Designing a nanobody against a DUF2853 family protein

The target is a DUF2853 family protein from Phyllobacteriaceae, possibly a single domain of it: MDDHLADIRRYDPTADAEAVERIVKYLGVALRNPRSVHIDPQESRQIARVRDKWCSGRLGCSDGEKCHLATEMAALAMDGDGEKRRVTFYYLVAKQLGRLEAL

The starting nanobody, numbered sequentially along its chain, is: QVQLQESGGGLVQAGGSLRLSCAASGSTSNILFMGWYRQAPGKEREFVATIGSRGGTIYADSVKGRFTISRDNAKNTVYLQMNSLKPEDTAVYYCAVREWASANLLEGYDYWGQGTQVTVSS

Backbone model:
Amino acid sequence: MDDHLADIRRYDPTADAEAVERIVKYLGVALRNPRSVHIDPQESRQIARVRDKWCSGRLGCSDGEKCHLATEMAALAMDGDGEKRRVTFYYLVAKQLGRLEAL
Amino acid sequence: QVQLQESGGGLVQAGGSLRLSCAASGSTSNILFMGWYRQAPGKEREFVATIGSRGGTIYADSVKGRFTISRDNAKNTVYLQMNSLKPEDTAVYYCAVREWASANLLEGYDYWGQGTQVTVSS
Repeated sequence: MDDHLADIRRYDPTADAEAVERIVKYLGVALRNPRSVHIDPQESRQIARVRDKWCSGRLGCSDGEKCHLATEMAALAMDGDGEKRRVTFYYLVAKQLGRLEAL
Repeated sequence: QVQLQESGGGLVQAGGSLRLSCAASGSTSNILFMGWYRQAPGKEREFVATIGSRGGTIYADSVKGRFTISRDNAKNTVYLQMNSLKPEDTAVYYCAVREWASANLLEGYDYWGQGTQVTVSS
């Protein structure tokens, strides 16, 4: 129950708690593991999993170019931060795709 | 509010180069991305390139290796260096600014310029 919403609002002040909570539920136990609570957007395997499981899978985006651009734009928005929270990255990807309401 | 002014368009022969500029003015402290889109006659607007406040860049596949985006944060100005131009690059080029990660990629820029025409003759 960390400050996920507060962290997301550094990038999107309009973020609402329900959307964030749905992402937290989706990620589940991964958020309790120190190795997976953060994400390295420069690590290609991690980003490929986001494209395949989050973008294409849960969010239903069938356009691979859009999925690719959405993950790249989310990474660019977080560039220069220290630790990057997985919930925040997933949120920004969904926002870039216009799929927050699908959560 | 942000106002955007493009310059640098024109007519050029295939293989040539142009450099577009776009200056942002007004309330510029929250600009996250500056970028370029283009629209050819009868086609939908398409993404060309974007640059973040810390210099990271993203390019459309069709322009990689030929176009370079750069940014002068002190001047709130973004540039697009277009080399090895082809007739299919002919379009109106729009500068765009995005303050937050608040909208999707295809619709998602908060402010747009009026466009500058680039015409590449064979």

All structures here are computer models, and the binding outcomes are predictions drawn from them, not measurements.

In the first round, what happens when the binder takes F33A in CDR1 and W100F, A101G and A103G in CDR3? The set is predicted to weaken binding. Each substitution trims a side chain, and the glycines may loosen the loop. Neither design settles into a reliable position on the target, so contacts cannot explain the result.

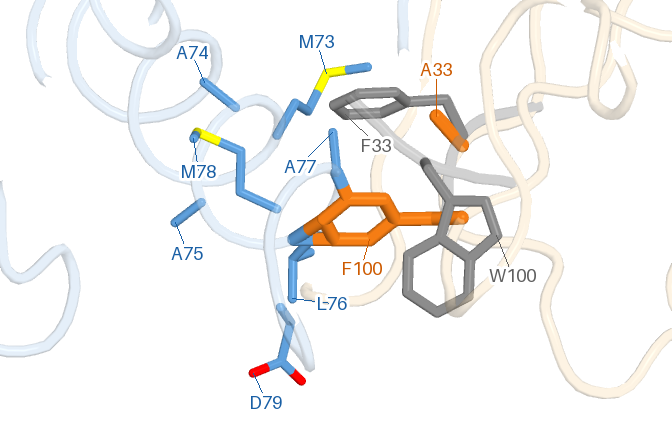
W100F and F33A near target M73, L76 and A77, with old side chains in gray, new ones in orange and target residues in blue. In every panel, a dashed line is a polar contact in that particular model; only those that persist from model to model count as bonds in the text.

What do G56A and I58N do in the binder's CDR2? Together they are expected to hurt. One adds a methyl group to a flexible position, and the other makes a hydrophobic side chain polar. With the binding mode still uncertain, neither can be singled out.

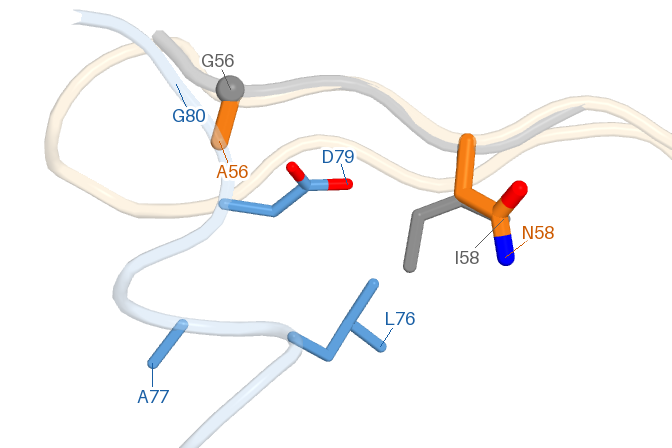
I58N and G56A beside target L76, A77, D79 and G80.

How does the same loop respond to R54I and I58V? The predicted effect is negative. The binder gives up a positive charge and shortens a hydrophobic side chain, but there are again no trustworthy contacts to interpret. The starting design remains the parent sequence, the best so far and the one that each round builds on.

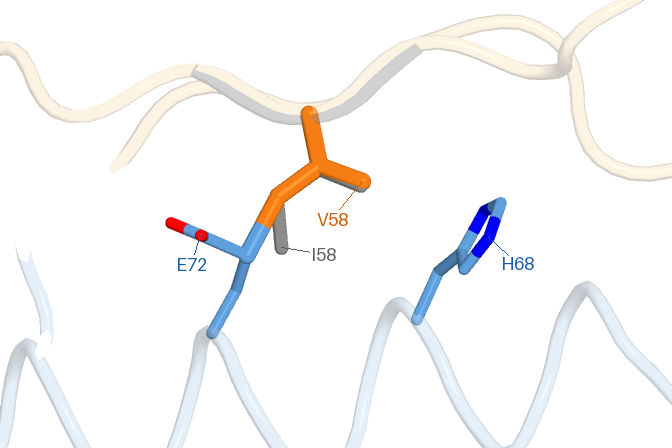
I58V with target H68 and E72.

What follows from L32F in CDR1 and S102D in CDR3? Predicted binding is about the same. Adding an aromatic ring and a negative charge leaves the nanobody's placement unresolved, and the pair is not kept.

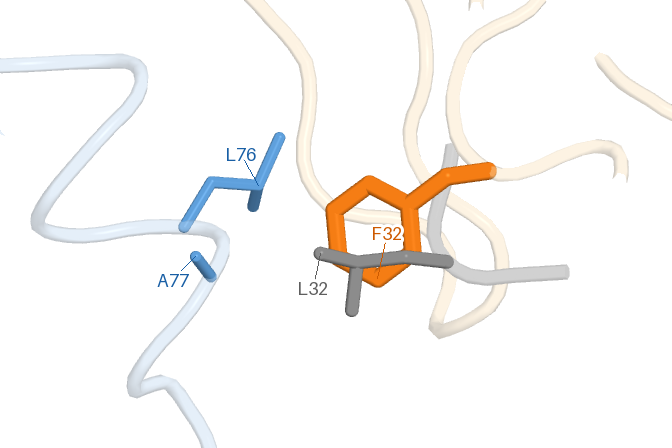
L32F near target L76 and A77.

What about S102A and L106F, both in CDR3? They are predicted to improve binding and enter the parent sequence. The model now gives a credible complex, in which binder F106 rests against target K66 and binder A102 grazes target K95. A ring can lie along the hydrocarbon stretch of a lysine, which may favor F106, though the two substitutions share the credit.

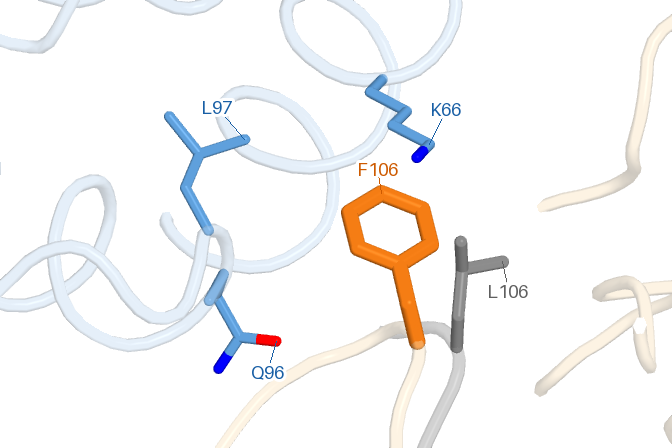
L106F with target K66, Q96 and L97.

What comes of T50V, T57W and I58T in CDR2, along with L105Y in CDR3? The combination is predicted to impair binding, and the complex becomes uncertain again. In the parent sequence, T50 lies against target M73, T57 brushes target L76, and I58 covers target E72, M73 and L76. Binder L105 meets target L69, M73 and Q96, with a backbone hydrogen bond to the last. This largely hydrophobic surface may suit isoleucine and leucine better than a small polar threonine or a bulky tyrosine.

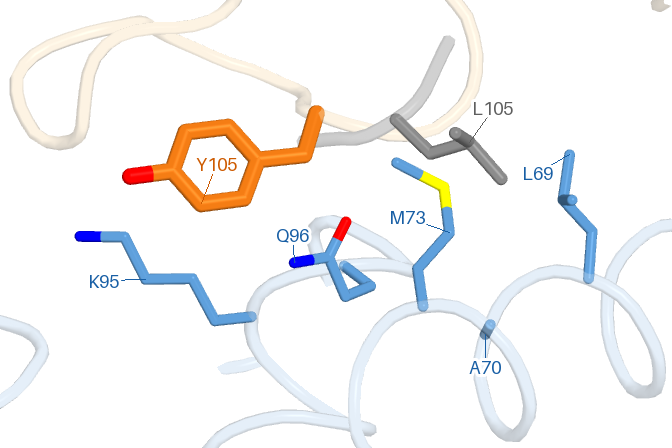
L105Y among target L69, A70, M73, K95 and Q96.

How does the binder fare with R54K and Y59Q in CDR2 and R98G and A102Y in CDR3? These are expected to help, and all four are carried forward. Where binder R54 leaned on target G80, K54 hydrogen-bonds to the backbone of target D79. Binder Q59 gains a faint contact with target L69, while Y102 loses the alanine's touch on target K95. Binder position 98 makes no lasting contact either way.

Elsewhere, the backbones of binder D61 and A103 gain hydrogen bonds to target E65 and Q96, respectively. Binder T50 leaves target M73, and binder L105 loses its bond to the Q96 backbone. These shifts suggest that the loops have resettled, perhaps helped by the new glycine.

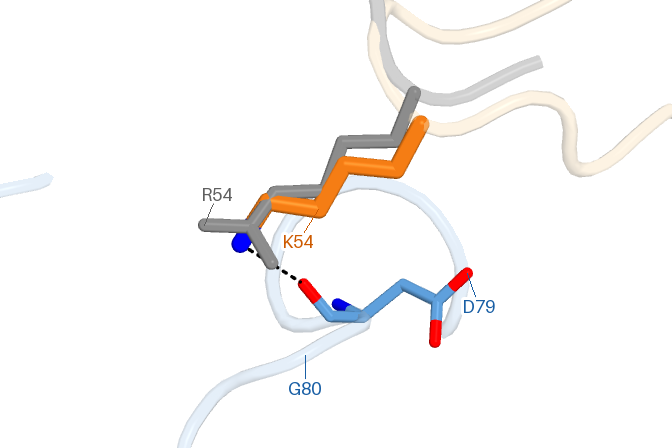
R54K next to target D79 and G80.

What is the effect of F33G in CDR1 with F106L in CDR3? Little change in binding is predicted, so the parent sequence stands. Binder F33's contacts with target M73, L76 and A77 vanish, and L106 only skims the region around target K66 and Q96 where the ring sat. Binder N104 also loses its hydrogen bond to the backbone of target Q96. New packing may compensate, as binder F47 and T50 reach target M73 and binder L105 reaches target A70.

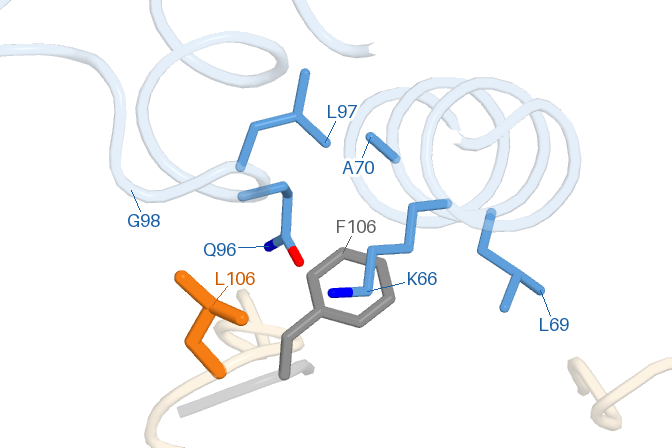
F106L with target K66, L69, A70, Q96, L97 and G98.

What happens when K54R and Q59Y restore the original CDR2, alongside Y102F in CDR3? The predicted effect is positive, and this becomes the parent sequence. Binder R54 packs against target D79 and G80 in place of the lysine's hydrogen bond, and position 59 keeps its light touch on target L69. F102 settles against target K95, where the tyrosine had no stable partner. That added packing is a plausible contributor, although it is not tested alone.

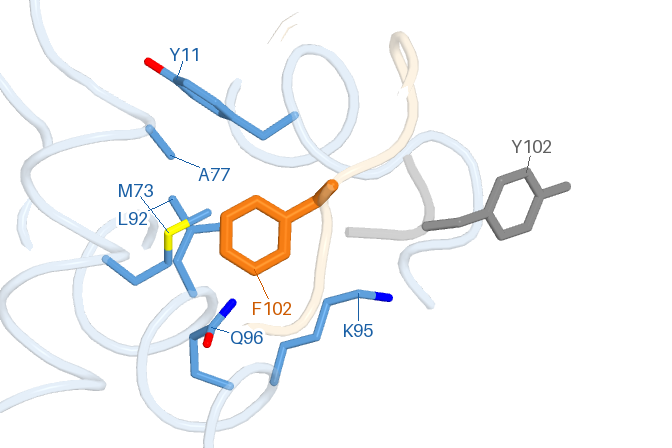
Y102F with target Y11, M73, A77, L92, K95 and Q96.

How do F33V, R54L, F102I and F106L, spread over the three binding loops, play out? They are expected to hurt. Binder V33 no longer reaches target M73, L76 and A77, I102 lets go of target K95, and L54 keeps only a slight contact with target G80. Binder L106 holds target K66 and adds L97, but leaves L69 and Q96. Binder N104 loses its bond to target Q96 too. The smaller side chains seem to give up more than is recovered when binder T50 returns to target M73.

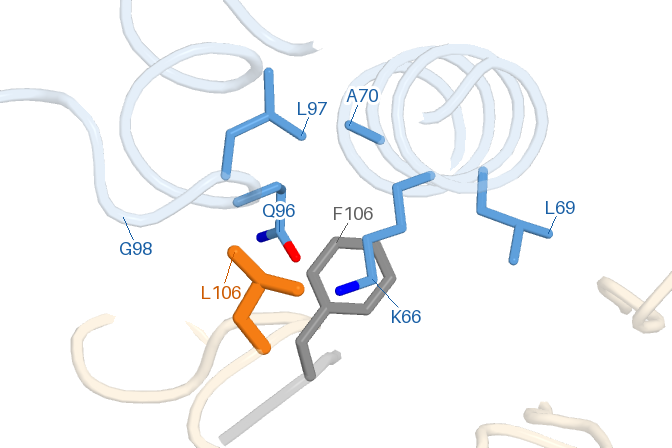
F106L beside target K66, L69, A70, Q96, L97 and G98.

What do L32Y in CDR1 and G52T in CDR2 bring? The pair is predicted to weaken binding. Binder Y32 newly brushes target L76, and T52 presses on it where the glycine hardly reached. However, binder F33 loses its packing on target L76 and A77, and binder R54 trades packing on target D79 for a hydrogen bond to its backbone. The added bulk may displace a contact that was already useful.

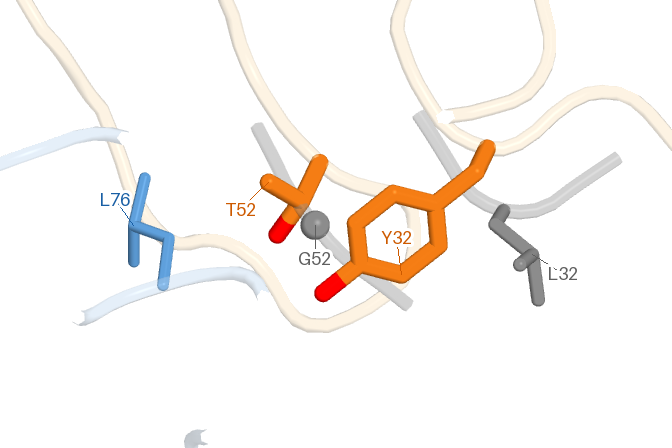
G52T and L32Y around target L76.

What results from Y59M in CDR2 and N104D in CDR3? They are predicted to impair binding severely, and no dependable complex remains. Binder Y59 had only grazed target L69, but N104 packed against target Q96 and hydrogen-bonded to the backbone of target K95 and Q96. Aspartate has nearly the same shape as asparagine, yet cannot donate a side-chain hydrogen bond to a backbone carbonyl. That makes N104D the likelier cause.

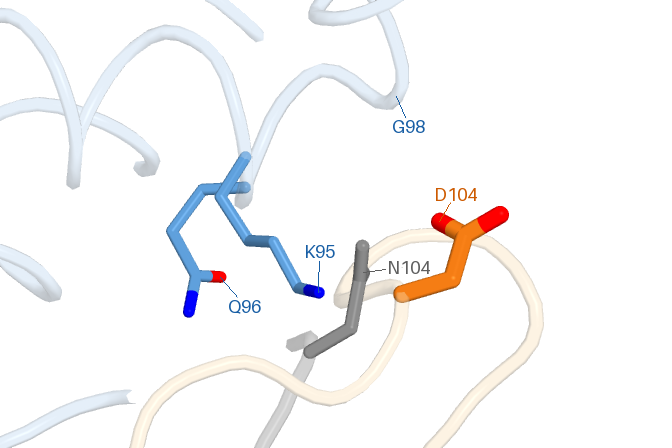
N104D near target K95, Q96 and G98.

How does the binder take R54N and I58K in CDR2 with G98N and F102S in CDR3? The predicted effect is strongly negative, and the model can no longer place the binder with confidence. Binder G98 had no stable contact, but R54 lay against target D79 and G80, I58 against target E72, M73 and L76, and F102 against target K95. Lysine might seem a good partner for E72, but it probably suits the neighboring methionine and leucine poorly. Serine cannot reproduce a ring's packing.

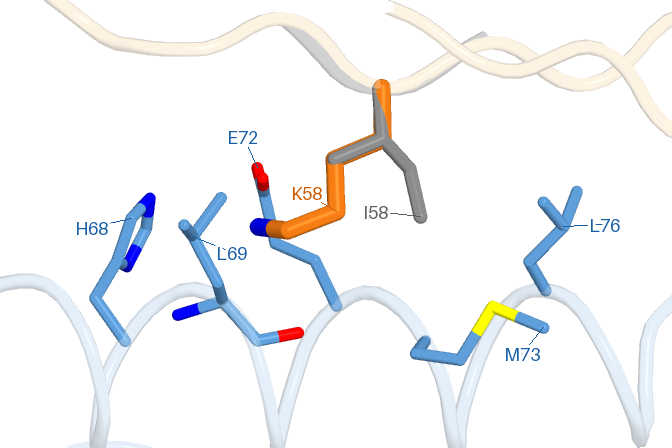
I58K with target H68, L69, E72, M73 and L76.

What do the adjacent CDR3 substitutions F102Y and A103P do? They are predicted to strengthen binding greatly, and both join the parent sequence. Binder F102 packed only against target K95, whereas Y102 nestles among target M73, A74, A77, L92, K95 and Q96 and hydrogen-bonds to the L92 backbone. Binder P103 keeps the alanine's backbone bond to target Q96 and adds contact with target M73. Binder N104 gives up its bond to K95 and its packing on Q96, but stays bonded to the Q96 backbone.

Tyrosine made no lasting contact here in round seven, when its neighbor was alanine. Proline restricts the backbone, so it may hold the loop in a shape that lets the ring enter this site and use its hydroxyl group.

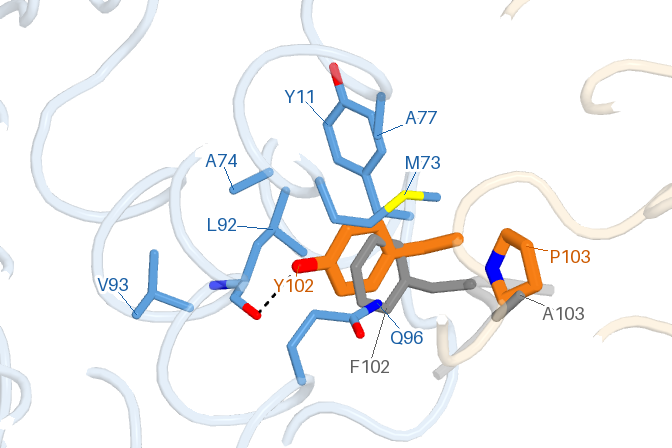
F102Y and A103P among target Y11, M73, A74, A77, L92, V93 and Q96.

What follows when the three loops receive F33L, G56P, Y102I and F106I? The set is expected to hurt badly, and the binding mode becomes unclear. Isoleucine at binder position 102 has neither the tyrosine's reach nor its hydroxyl. The rings of binder F33, on target M73, L76 and A77, and F106, on target K66, L69 and Q96, go as well. Proline may also strain CDR2 where binder G56 skimmed target L76.

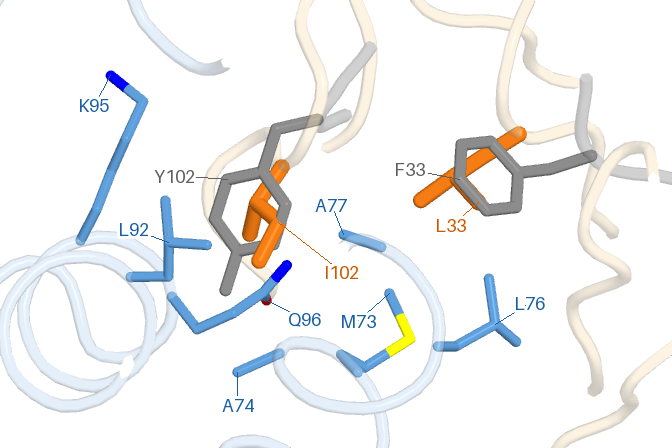
Y102I and F33L with target M73, A74, L76, A77, L92, K95 and Q96.

What is the result of A101K, N104L and L105S in CDR3? Binding is predicted to weaken sharply. Binder L104 cannot make the asparagine's hydrogen bond to the backbone of target Q96. S105 loses the leucine's packing on target L69 and M73, and its backbone bond to Q96. Binder K101 brushes only target Y11, where alanine also grazed target R10 and A77. Although binder T50 regains target M73, binder Y102 slips off it and binder D61 leaves target E65, suggesting that the disturbance spreads.

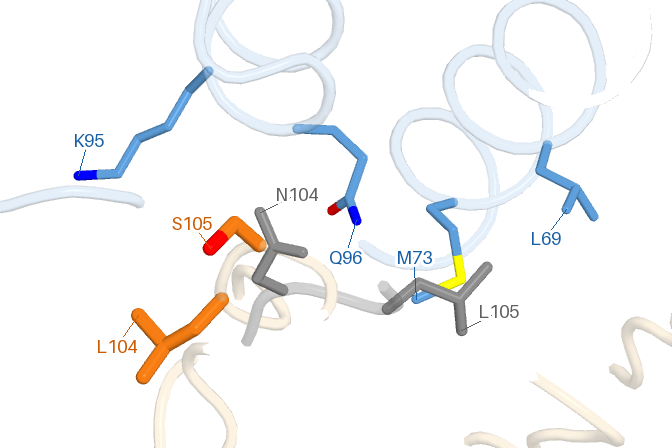
N104L and L105S with target L69, M73, K95 and Q96.

How do I58L in CDR2 and N104S in CDR3 compare with the parent sequence? They are predicted to impair binding substantially. Binder L58 keeps target E72 and M73 but exchanges L76 for L69. Binder S104 only grazes target Q96, apparently too short to keep the backbone hydrogen bond. Every replacement of N104 comes with a large predicted loss, which points to this residue, though it never changes alone.

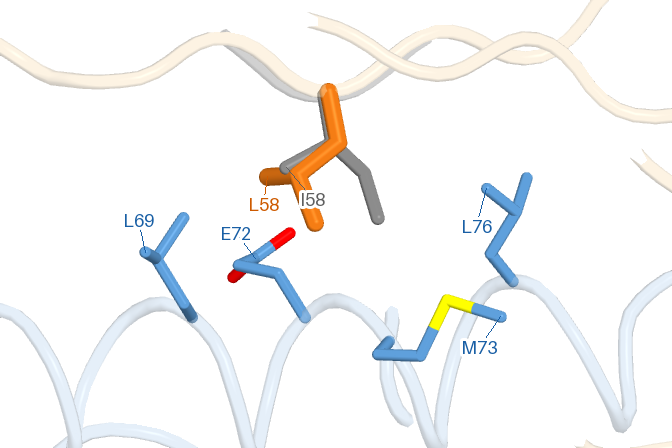
I58L beside target L69, E72, M73 and L76.

The best design overall comes from round fourteen. It carries R98G, S102Y, A103P and L106F relative to the start, and is predicted to bind far better, with a confidently modeled interface: QVQLQESGGGLVQAGGSLRLSCAASGSTSNILFMGWYRQAPGKEREFVATIGSRGGTIYADSVKGRFTISRDNAKNTVYLQMNSLKPEDTAVYYCAVGEWAYPNLFEGYDYWGQGTQVTVSS

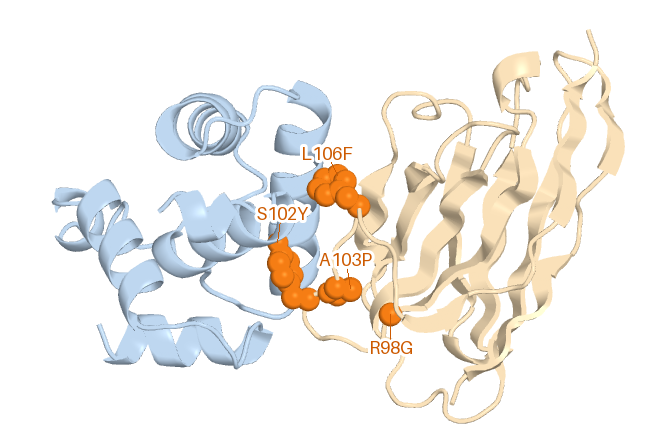
The whole final complex, with the target in pale blue, the binder in pale orange and side chains that differ from the start as orange spheres.

The predictions favor a binder that covers the target's hydrophobic helical surface around L69, M73, L76 and A77 while hydrogen-bonding near Q96. CDR3 carries most of this interface. It does best with tyrosine at 102, reaching the backbone of target L92, next to proline at 103. Asparagine at 104 supplies a bond to the backbone of target Q96, and leucine at 105 covers target L69 and M73.

Around that core, the models favor hydrophobic isoleucine at binder position 58 and phenylalanine at 33 and 106, although those two rings were once removed together with little predicted change. Binder R54 meets target G80, and framework residues F47 and D61 meet target L69 and E65, the latter despite their like charges. The predictions argue against replacing binder N104, putting polar side chains at 58 or 105, using a non-aromatic residue in place of Y102, or crowding target L76 from binder positions 32 and 52. Since every round combines substitutions, each of these preferences remains an inference.